Side-chain preferences of a nanobody against a nucleotidyl transferase domain

The surface covered by the nanobody combines helices, a strand and nearby loops, and presents a hydrophobic patch bordered by charged side chains. It belongs to a polymerase nucleotidyl transferase domain-containing protein from Verrucomicrobiota. Every effect described here, like every structure, comes from computation rather than measurement.

Target sequence: MNHATFSRKGGRARSLAKTIANRAKAVAYWEARRSGRATAARRRSPPPAPAVIGQLLADYCRRVGITRLELFGSTARGQAKAGSDVDLIATFRDNPGLRFFTMEDEMAAILGVPVHLLTRDAVDEMTNPYRRASILADAKEL

Starting nanobody: QVQLVETGGGLVQPGGSLRLSCTASGFDFELNSMTWYRQAPGKQRELVAVIGRDGSMRNYTDSVRGRFTISRDNTKNMVYLQMNSLKPEDTAVYYCNVKGSSSWGQGTQVTVSS

Folding the sequences together gives this model.
């Protein structure tokens, strides 16, 4: 507990610099993998911690009109490993239309790992009630 | 290198149906949204439909909404476009692709003519 207070300035600055450097490597890997220049099974980065995900995406969410962002899946359960996707549910102020599909790639570029993005409306409208219930049981607000 | 093979086009009457297929390789198919485009003679290529990674997110350009259905099978690296209630203005070469790729398949010709 006091560890966090002691680390606020020095530890946070070093942690942010380390996060930026690790993110740059992960972004470069994701770009190569998406374009087919790297094999899927090779050299995967684990997702960032949930608090870091929220921090990295906060400005993006404001720019694109996401009013609420939630994690689900293995990252939300604390079970993410190398190669895990970041699974997200976004609530939008206004319907994003076709721009939604560019947002998934843009978030992946920010996080440096694959992103699986759903809208809250799509989750609510899922016809498979077991999948809907599983997603909602995992959901963790960022 | 991205490779895309489109099939299923043909000549149909207005009101008819066609099902297009796209086989994709050279990238991590299951990690990417997939898009159908079309290009009519003398026009720029335009977006028709897009489908997210697991198939649960789908959207369409307004002119085809309610008539076309995009789907995918990640076990086969395939994307489909079911086209119903076809109109002459749907006449075009149809292509599938993945965002960021400059590689295109040959496309498949759809012709709707009375």
């Amino acid at each position: 507990m006091n560890h966090a207070t002691f680390s606020r300035k020095g530890g946070r600055a070093r942690s942010l610099a380390k996060t930026i450097a690790n993110r740059a490597k992960a972004v470069a890997y994701w770009e190569a993998r998406r374009s087919g220049r790297a094999t899927a099974a090779r050299r995967r980065s684990p997702p960032p911690a949930p608090a870091v995900i929220g921090q990295l995406l906060a400005d993006y969410c404001r720019r694109v009109g996401i009013t609420r962002l939630e994690l689900f899946g293995s990252t939300a359960r604390g079970q993410a490993k190398a190669g895990s996707d970041v699974d997200l549910i976004a609530t939008f102020r206004d319907n994003p239309g076709l721009r939604f599909f560019t947002m998934e790639d843009e978030m992946a570029a920010i996080l440096g790992v694959p992103v699986h993005l759903l809208t809250r409306d799509a989750v609510d409208e899922m016809t498979n009630p077991y999948r809907r219930a599983s997603i909602l049981a995992d959901a963790k607000e960022l | 290198q991205v490779q895309l093979v489109e099939t299923g086009g043909g000549l149909v009457q207005p009101g008819g149906s066609l099902r297009l297929s796209c086989t994709a390789s050279g990238f991590d198919f299951e990690l990417n949204s997939m898009t159908w485009y079309r290009q009519a003679p003398g026009k720029q290529r335009e977006l028709v439909a897009v489908i997210g990674r697991d198939g649960s997110m789908r959207n369409y350009t307004d002119s085809v909404r309610g008539r076309f259905t995009i789907s995918r099978d990640n076990t086969k690296n395939m994307v489909y476009l079911q086209m119903n209630s076809l109109k002459p203005e749907d006449t075009a070469v149809y292509y599938c692709n993945v965002k960021g790729s400059s590689s295109w398949g040959q496309g498949t010709q759809v012709t709707v003519s009375s």

Residues are numbered sequentially along each chain, without an antibody numbering scheme. In the starting model, the binder's CDR2 lies across the target's hydrophobic L98, F100, F101 and L118 and reaches its charged D85 and R131. CDR1 and CDR3 meet the target helices that carry R33, R34, E104 and D105. Each candidate is made from the best design so far and compared with it.

The first candidate, S33→A in CDR1, is a poorer predicted binder than the starting design. The binder's S33 forms a hydrogen bond with target E104, and alanine lacks the hydroxyl needed for it. Losing that bond is a plausible cause, although the variant cannot be placed reliably on the target, so its own contacts are unknown.

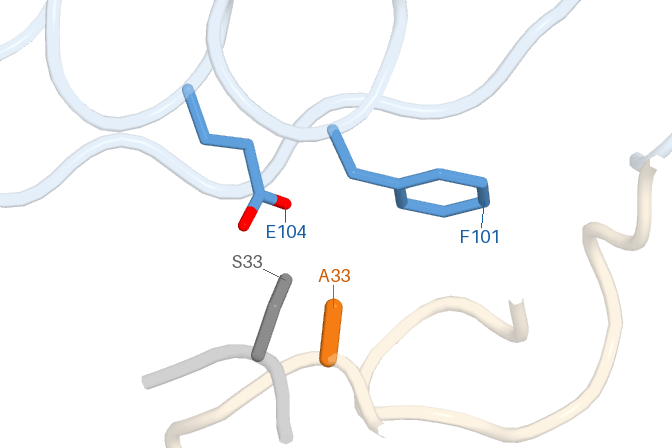
The binder's S33→A change beside target F101 and E104, with the old side chain in gray, the new one in orange and target residues in blue. Only one of the repeated predictions is pictured each time, with dashes for its possible hydrogen bonds; the text follows the consensus of the predictions, so the two can differ.

The pair N32→E + R53→N, in CDR1 and CDR2, is predicted to be deleterious. Binder N32 only grazes target R34, whereas binder R53 forms a salt bridge with target D85, rests against E104 and H116, and hydrogen bonds to the backbone of V115. Asparagine has neither the charge nor the reach of arginine. This makes position 53 the likelier source of the loss, but the changes are not separated and the modelled complex is uncertain.

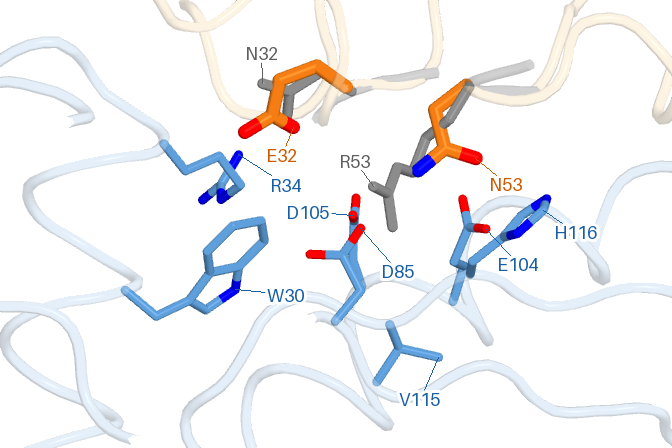
N32→E + R53→N, superimposed on the earlier design's pose, near target R34, D85, E104, V115 and H116.

Combining R58→V + K99→G, in CDR2 and CDR3, is expected to hurt severely. The binder's R58 has only marginal contact with target F101, while its K99 lies against target D105 and makes a backbone hydrogen bond to target R34. No dependable arrangement emerges for the variant. Glycine removes a positive side chain beside an acidic residue and may also loosen CDR3, though a contribution from position 58 cannot be excluded.

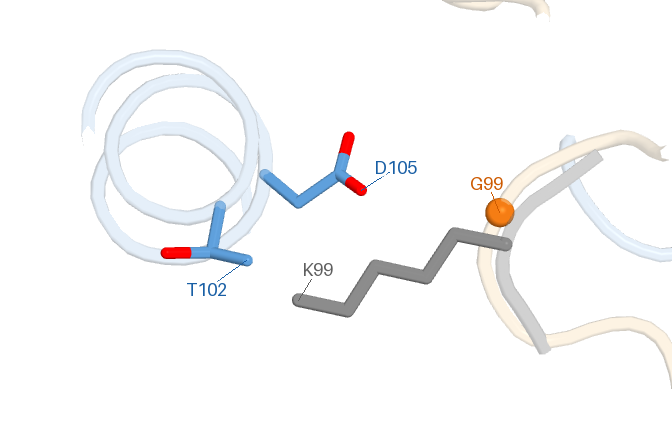
K99→G, overlaid on the earlier design's pose, with target T102 and D105.

With D28→W in CDR1, the nanobody becomes a poorer predicted binder. The original aspartate forms a salt bridge with target R33. Tryptophan is bulky and uncharged, so it probably gives up that attraction without an adequate replacement, but the model is too uncertain to say where the ring settles.

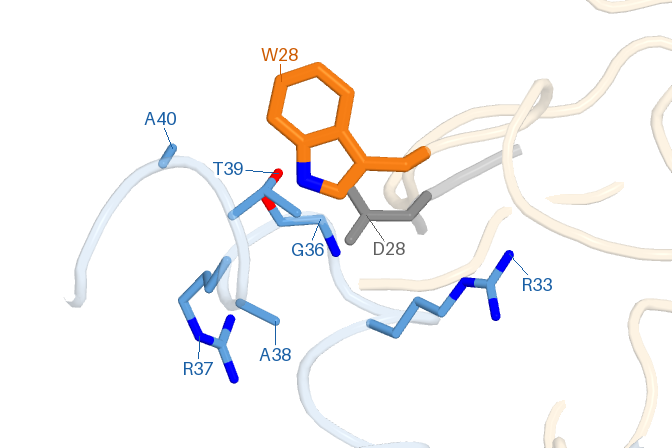
D28→W beside target R33 and the stretch from G36 to A40.

The changes G26→L + R53→L, in CDR1 and CDR2, are together predicted to be deleterious. Binder G26 sits at the fringe of the site, just brushing target S35 and G36. Leucine at binder position 53 retains some of arginine's hydrocarbon character but cannot pair with target D85 or hydrogen bond to the V115 backbone. Those losses could explain the result, as could reduced backbone freedom at position 26, and there is no reliable complex to distinguish them.

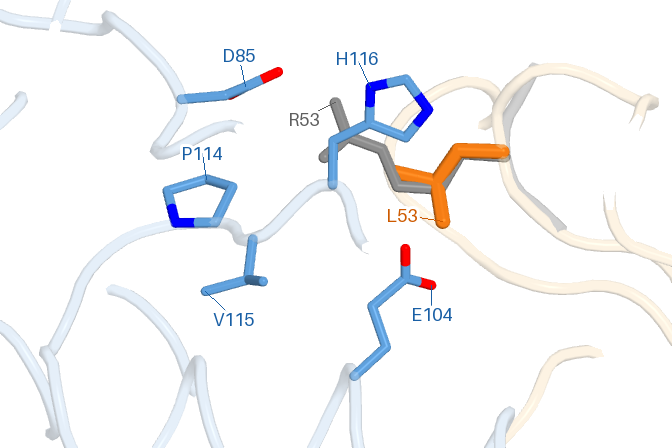
R53→L, placed on the earlier design's pose, among target D85, E104, P114, V115 and H116.

M57→T in CDR2 is expected to hurt. The methionine extends across target F100, F101, L118, T119 and A122, a largely nonpolar surface. Threonine is shorter and brings a hydroxyl that is costly to bury without a partner. Either feature might matter, and the variant's position on the target is unresolved. The starting design remains the best design so far.

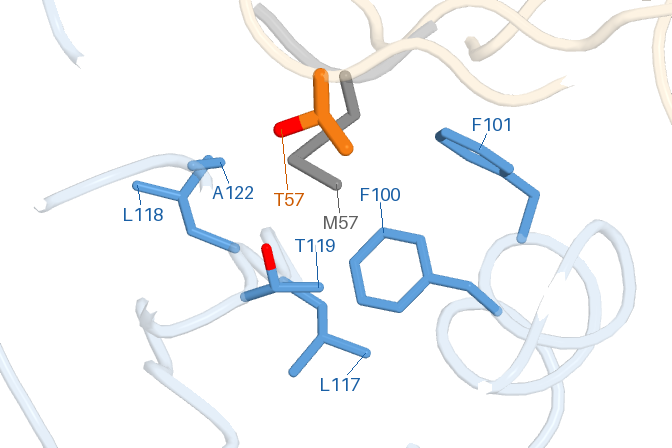
M57→T against target F100, F101, L118, T119 and A122.

The candidate carrying M57→V + K99→R, in CDR2 and CDR3, is a better predicted binder. Binder V57 keeps contact with target F100, F101 and L118 while giving up T119 and A122. Binder R99 forms a salt bridge with target D105, which the lysine only lay against, and also touches T102, although it comes near the like charge of target R34. Elsewhere, binder V50 gains contact with target L98, binder N59 with target G97, and binder S56 hydrogen bonds to target R131. The binder's R53 loses its contacts with target E104 and V115.

The new salt bridge and a compact, wholly nonpolar residue on the hydrophobic patch are both reasonable explanations, and neither change can be credited alone. Both are carried forward in the new best design so far.

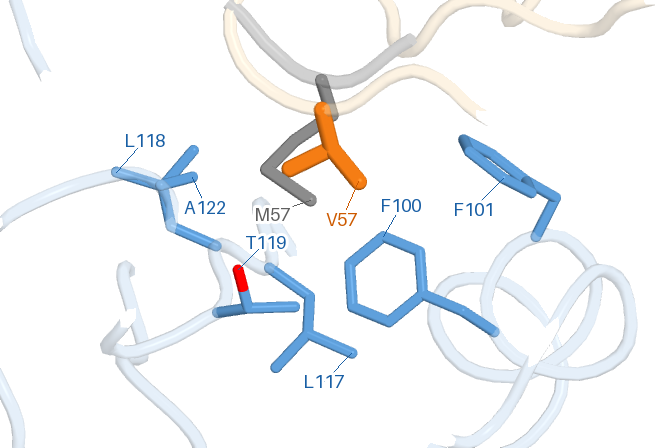
M57→V with target F100, F101, L118, T119 and A122.

On this background, R53→H in CDR2 is predicted to be strongly deleterious. The arginine still pairs with target D85 and lies against target H116. Histidine is shorter and mostly uncharged at neutral pH, and the variant has no well-defined placement. Because position 53 changes alone here, the result supports what the earlier pairs only suggest: this site appears to need a long, positive side chain.

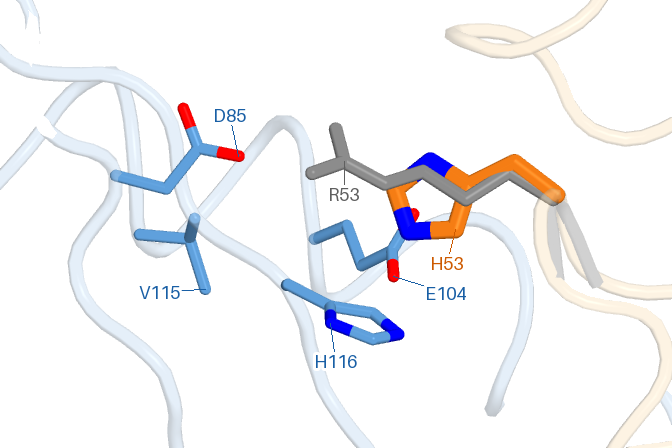
R53→H, superimposed on the earlier design's pose, near target D85, E104, V115 and H116.

V57→R in CDR2 gives a much poorer predicted binder. Valine sits against target F100, F101 and L118, which offer no counter-charge for a large cation. The variant's contacts cannot be established, but together with the threonine result, the outcome suggests that this position favors a nonpolar side chain.

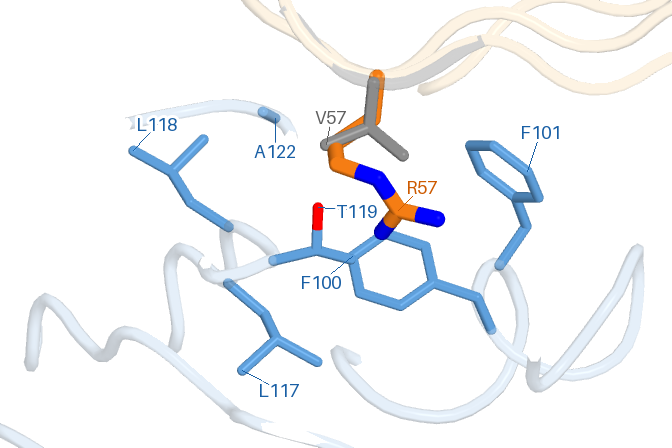
V57→R, overlaid on the earlier design's pose, beside target F100, F101 and L118.

The CDR2 change D54→Y is expected to hurt considerably. Binder D54 forms a salt bridge with target R131 and a hydrogen bond with target H116. Tyrosine removes the negative charge and puts a large ring in place of a small polar group. Lost charge pairing and crowding are both possible causes, though no trustworthy complex is available to show either.

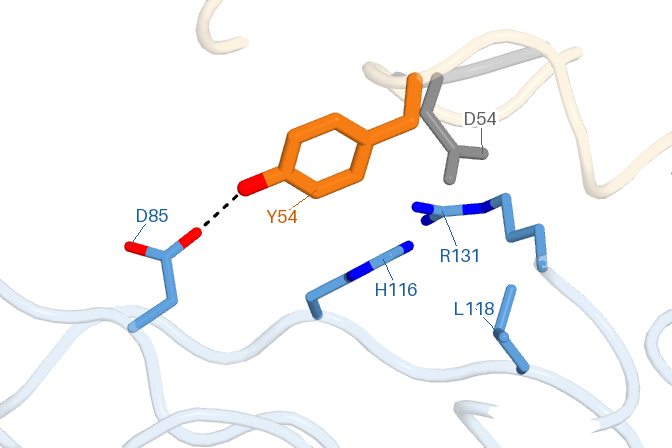
D54→Y among target D85, H116, L118 and R131.

N59→S in CDR2 is predicted to be neutral. The asparagine hydrogen bonds to the backbone of target G97 and touches G97, L98 and F101. Serine keeps the L98 and F101 contacts but lets go of G97, while binder R99 is no longer close to the like charge of target R34. The backbone bond may be dispensable, or its loss may be offset by that relief. The change is not kept.

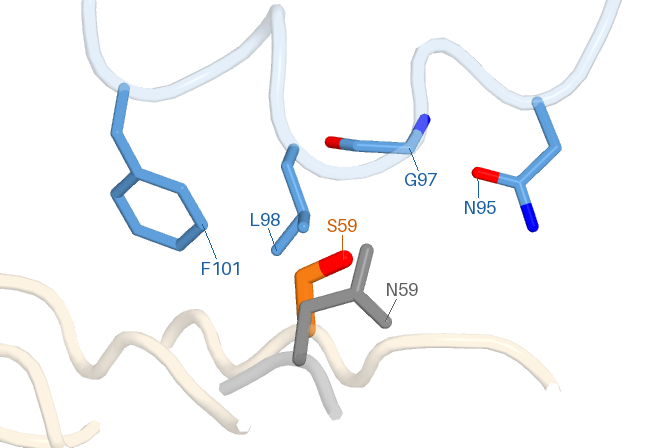
N59→S beside target N95, G97, L98 and F101.

Introducing I51→W + N59→R, both in CDR2, produces a far poorer predicted binder. Binder I51 scarcely reaches target F101, so a tryptophan there might disturb the nanobody's own packing more than the interface. Arginine at position 59 may be too large, or unsuitably charged, for the space beside target G97 and L98. With two changes and an uncertain complex, the cause cannot be assigned.

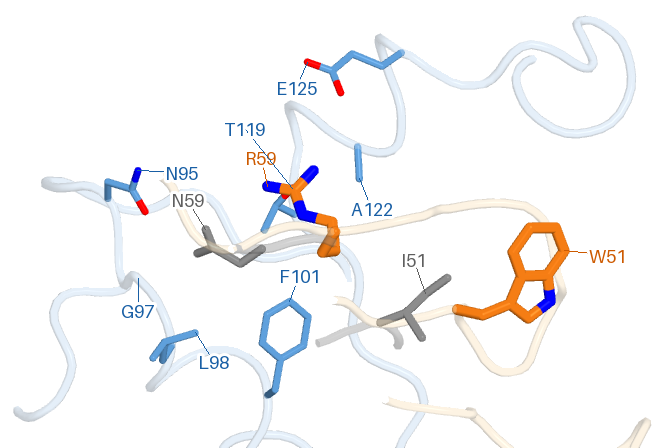
I51→W + N59→R with target N95, G97, L98, F101, T119, A122 and E125.

V50→Q in CDR2 is predicted to be beneficial. Glutamine touches the same target residues as valine, L98 and F101, so its own contacts do not explain the gain. Around it, binder S33 and R99 both come to rest against target F101. Meanwhile binder N32 loses contact with target R34, binder N59 with target L98, and binder S56 loses its hydrogen bond to target R131. A small shift that encloses F101 more fully is one possible reading. This candidate becomes the best design so far.

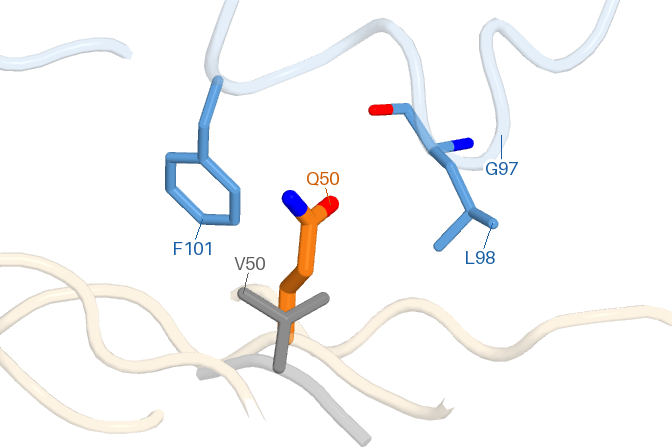
V50→Q next to target G97, L98 and F101.

The candidate with S33→I in CDR1 is a poorer predicted binder. Both serine and isoleucine lie against target F101. With isoleucine, binder N32 regains contact with target R34 and binder R99 hydrogen bonds to the F101 backbone, but binder N59 loses its bond to target G97. These mixed differences give no clear explanation. Since alanine also fares worse, on the earlier background, a small polar residue may suit this position, and serine stays.

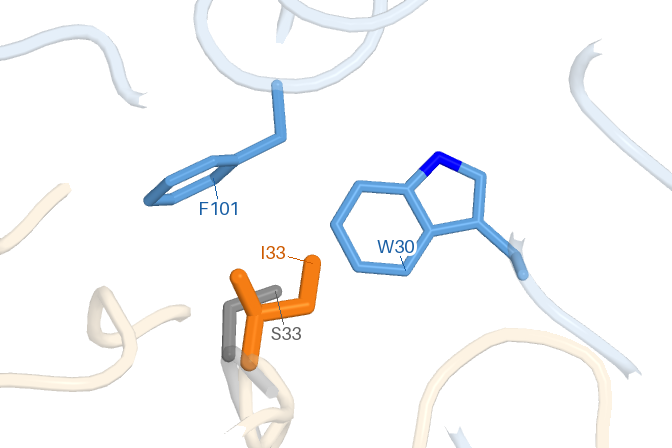
S33→I with target W30 and F101.

N59→Q in CDR2 is expected to help. In the best design so far, the asparagine contacts only target G97, including the hydrogen bond to its backbone. Glutamine, longer by one methylene, hydrogen bonds to target N95 instead and lies along G97, L98 and F100. The added reach appears to let a neutral amide find a polar partner while covering more of the hydrophobic patch. This reading is compatible with the lack of gain from serine and with the poor result of the pair containing arginine. The change is carried forward.

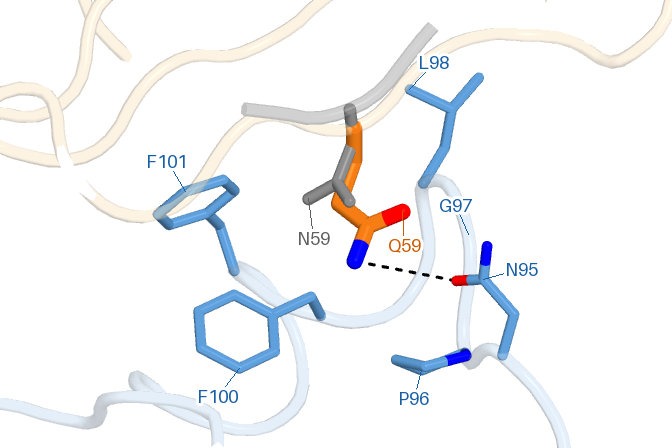
N59→Q beside target N95, P96, G97, L98, F100 and F101.

The best design overall therefore carries V50→Q + M57→V + N59→Q + K99→R. It is a much better predicted binder than the starting nanobody, although its modelled interface is only moderately confident.

Final nanobody: QVQLVETGGGLVQPGGSLRLSCTASGFDFELNSMTWYRQAPGKQRELVAQIGRDGSVRQYTDSVRGRFTISRDNTKNMVYLQMNSLKPEDTAVYYCNVRGSSSWGQGTQVTVSS

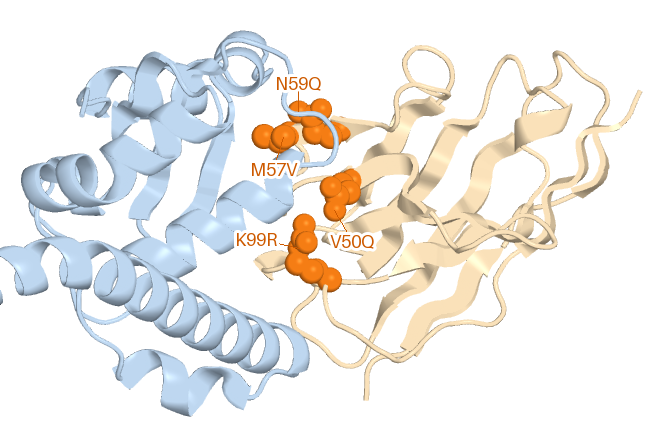
The whole final complex, with the target in pale blue, the binder in pale orange and the side chains that differ from the start as orange spheres.

Against this target, the predictions favor a binder that surrounds the hydrophobic patch of L98, F100, F101 and L118 with side chains of moderate size. Binder position 57 suits a nonpolar residue such as valine, and framework L47 also covers target L98. Glutamine is favored at binder positions 50 and 59, the latter reaching target N95, and serine is preferred at position 33 beside target F101. Contact with a hydrophobic patch thus does not always call for the more hydrophobic residue.

Around the patch, the predictions favor complementary charges: binder R53 with target D85, binder D54 with target R131, and binder R99 with target D105, although the benefit of R99 is seen only together with V57. The backbones of binder L31, R99 and G100 add hydrogen bonds to target R33 and R34. Aspartate is preferred to tryptophan at binder position 28 in the starting design, though its salt bridge is absent from the final model. The changes to avoid, on these predictions, are removing the charge at binder position 53 or 54, placing a polar or charged residue at 57, and replacing the serine at 33 with alanine or isoleucine. Bulky residues at 51 and 59 together, and glycine at 99 combined with valine at 58, are also strongly disfavored.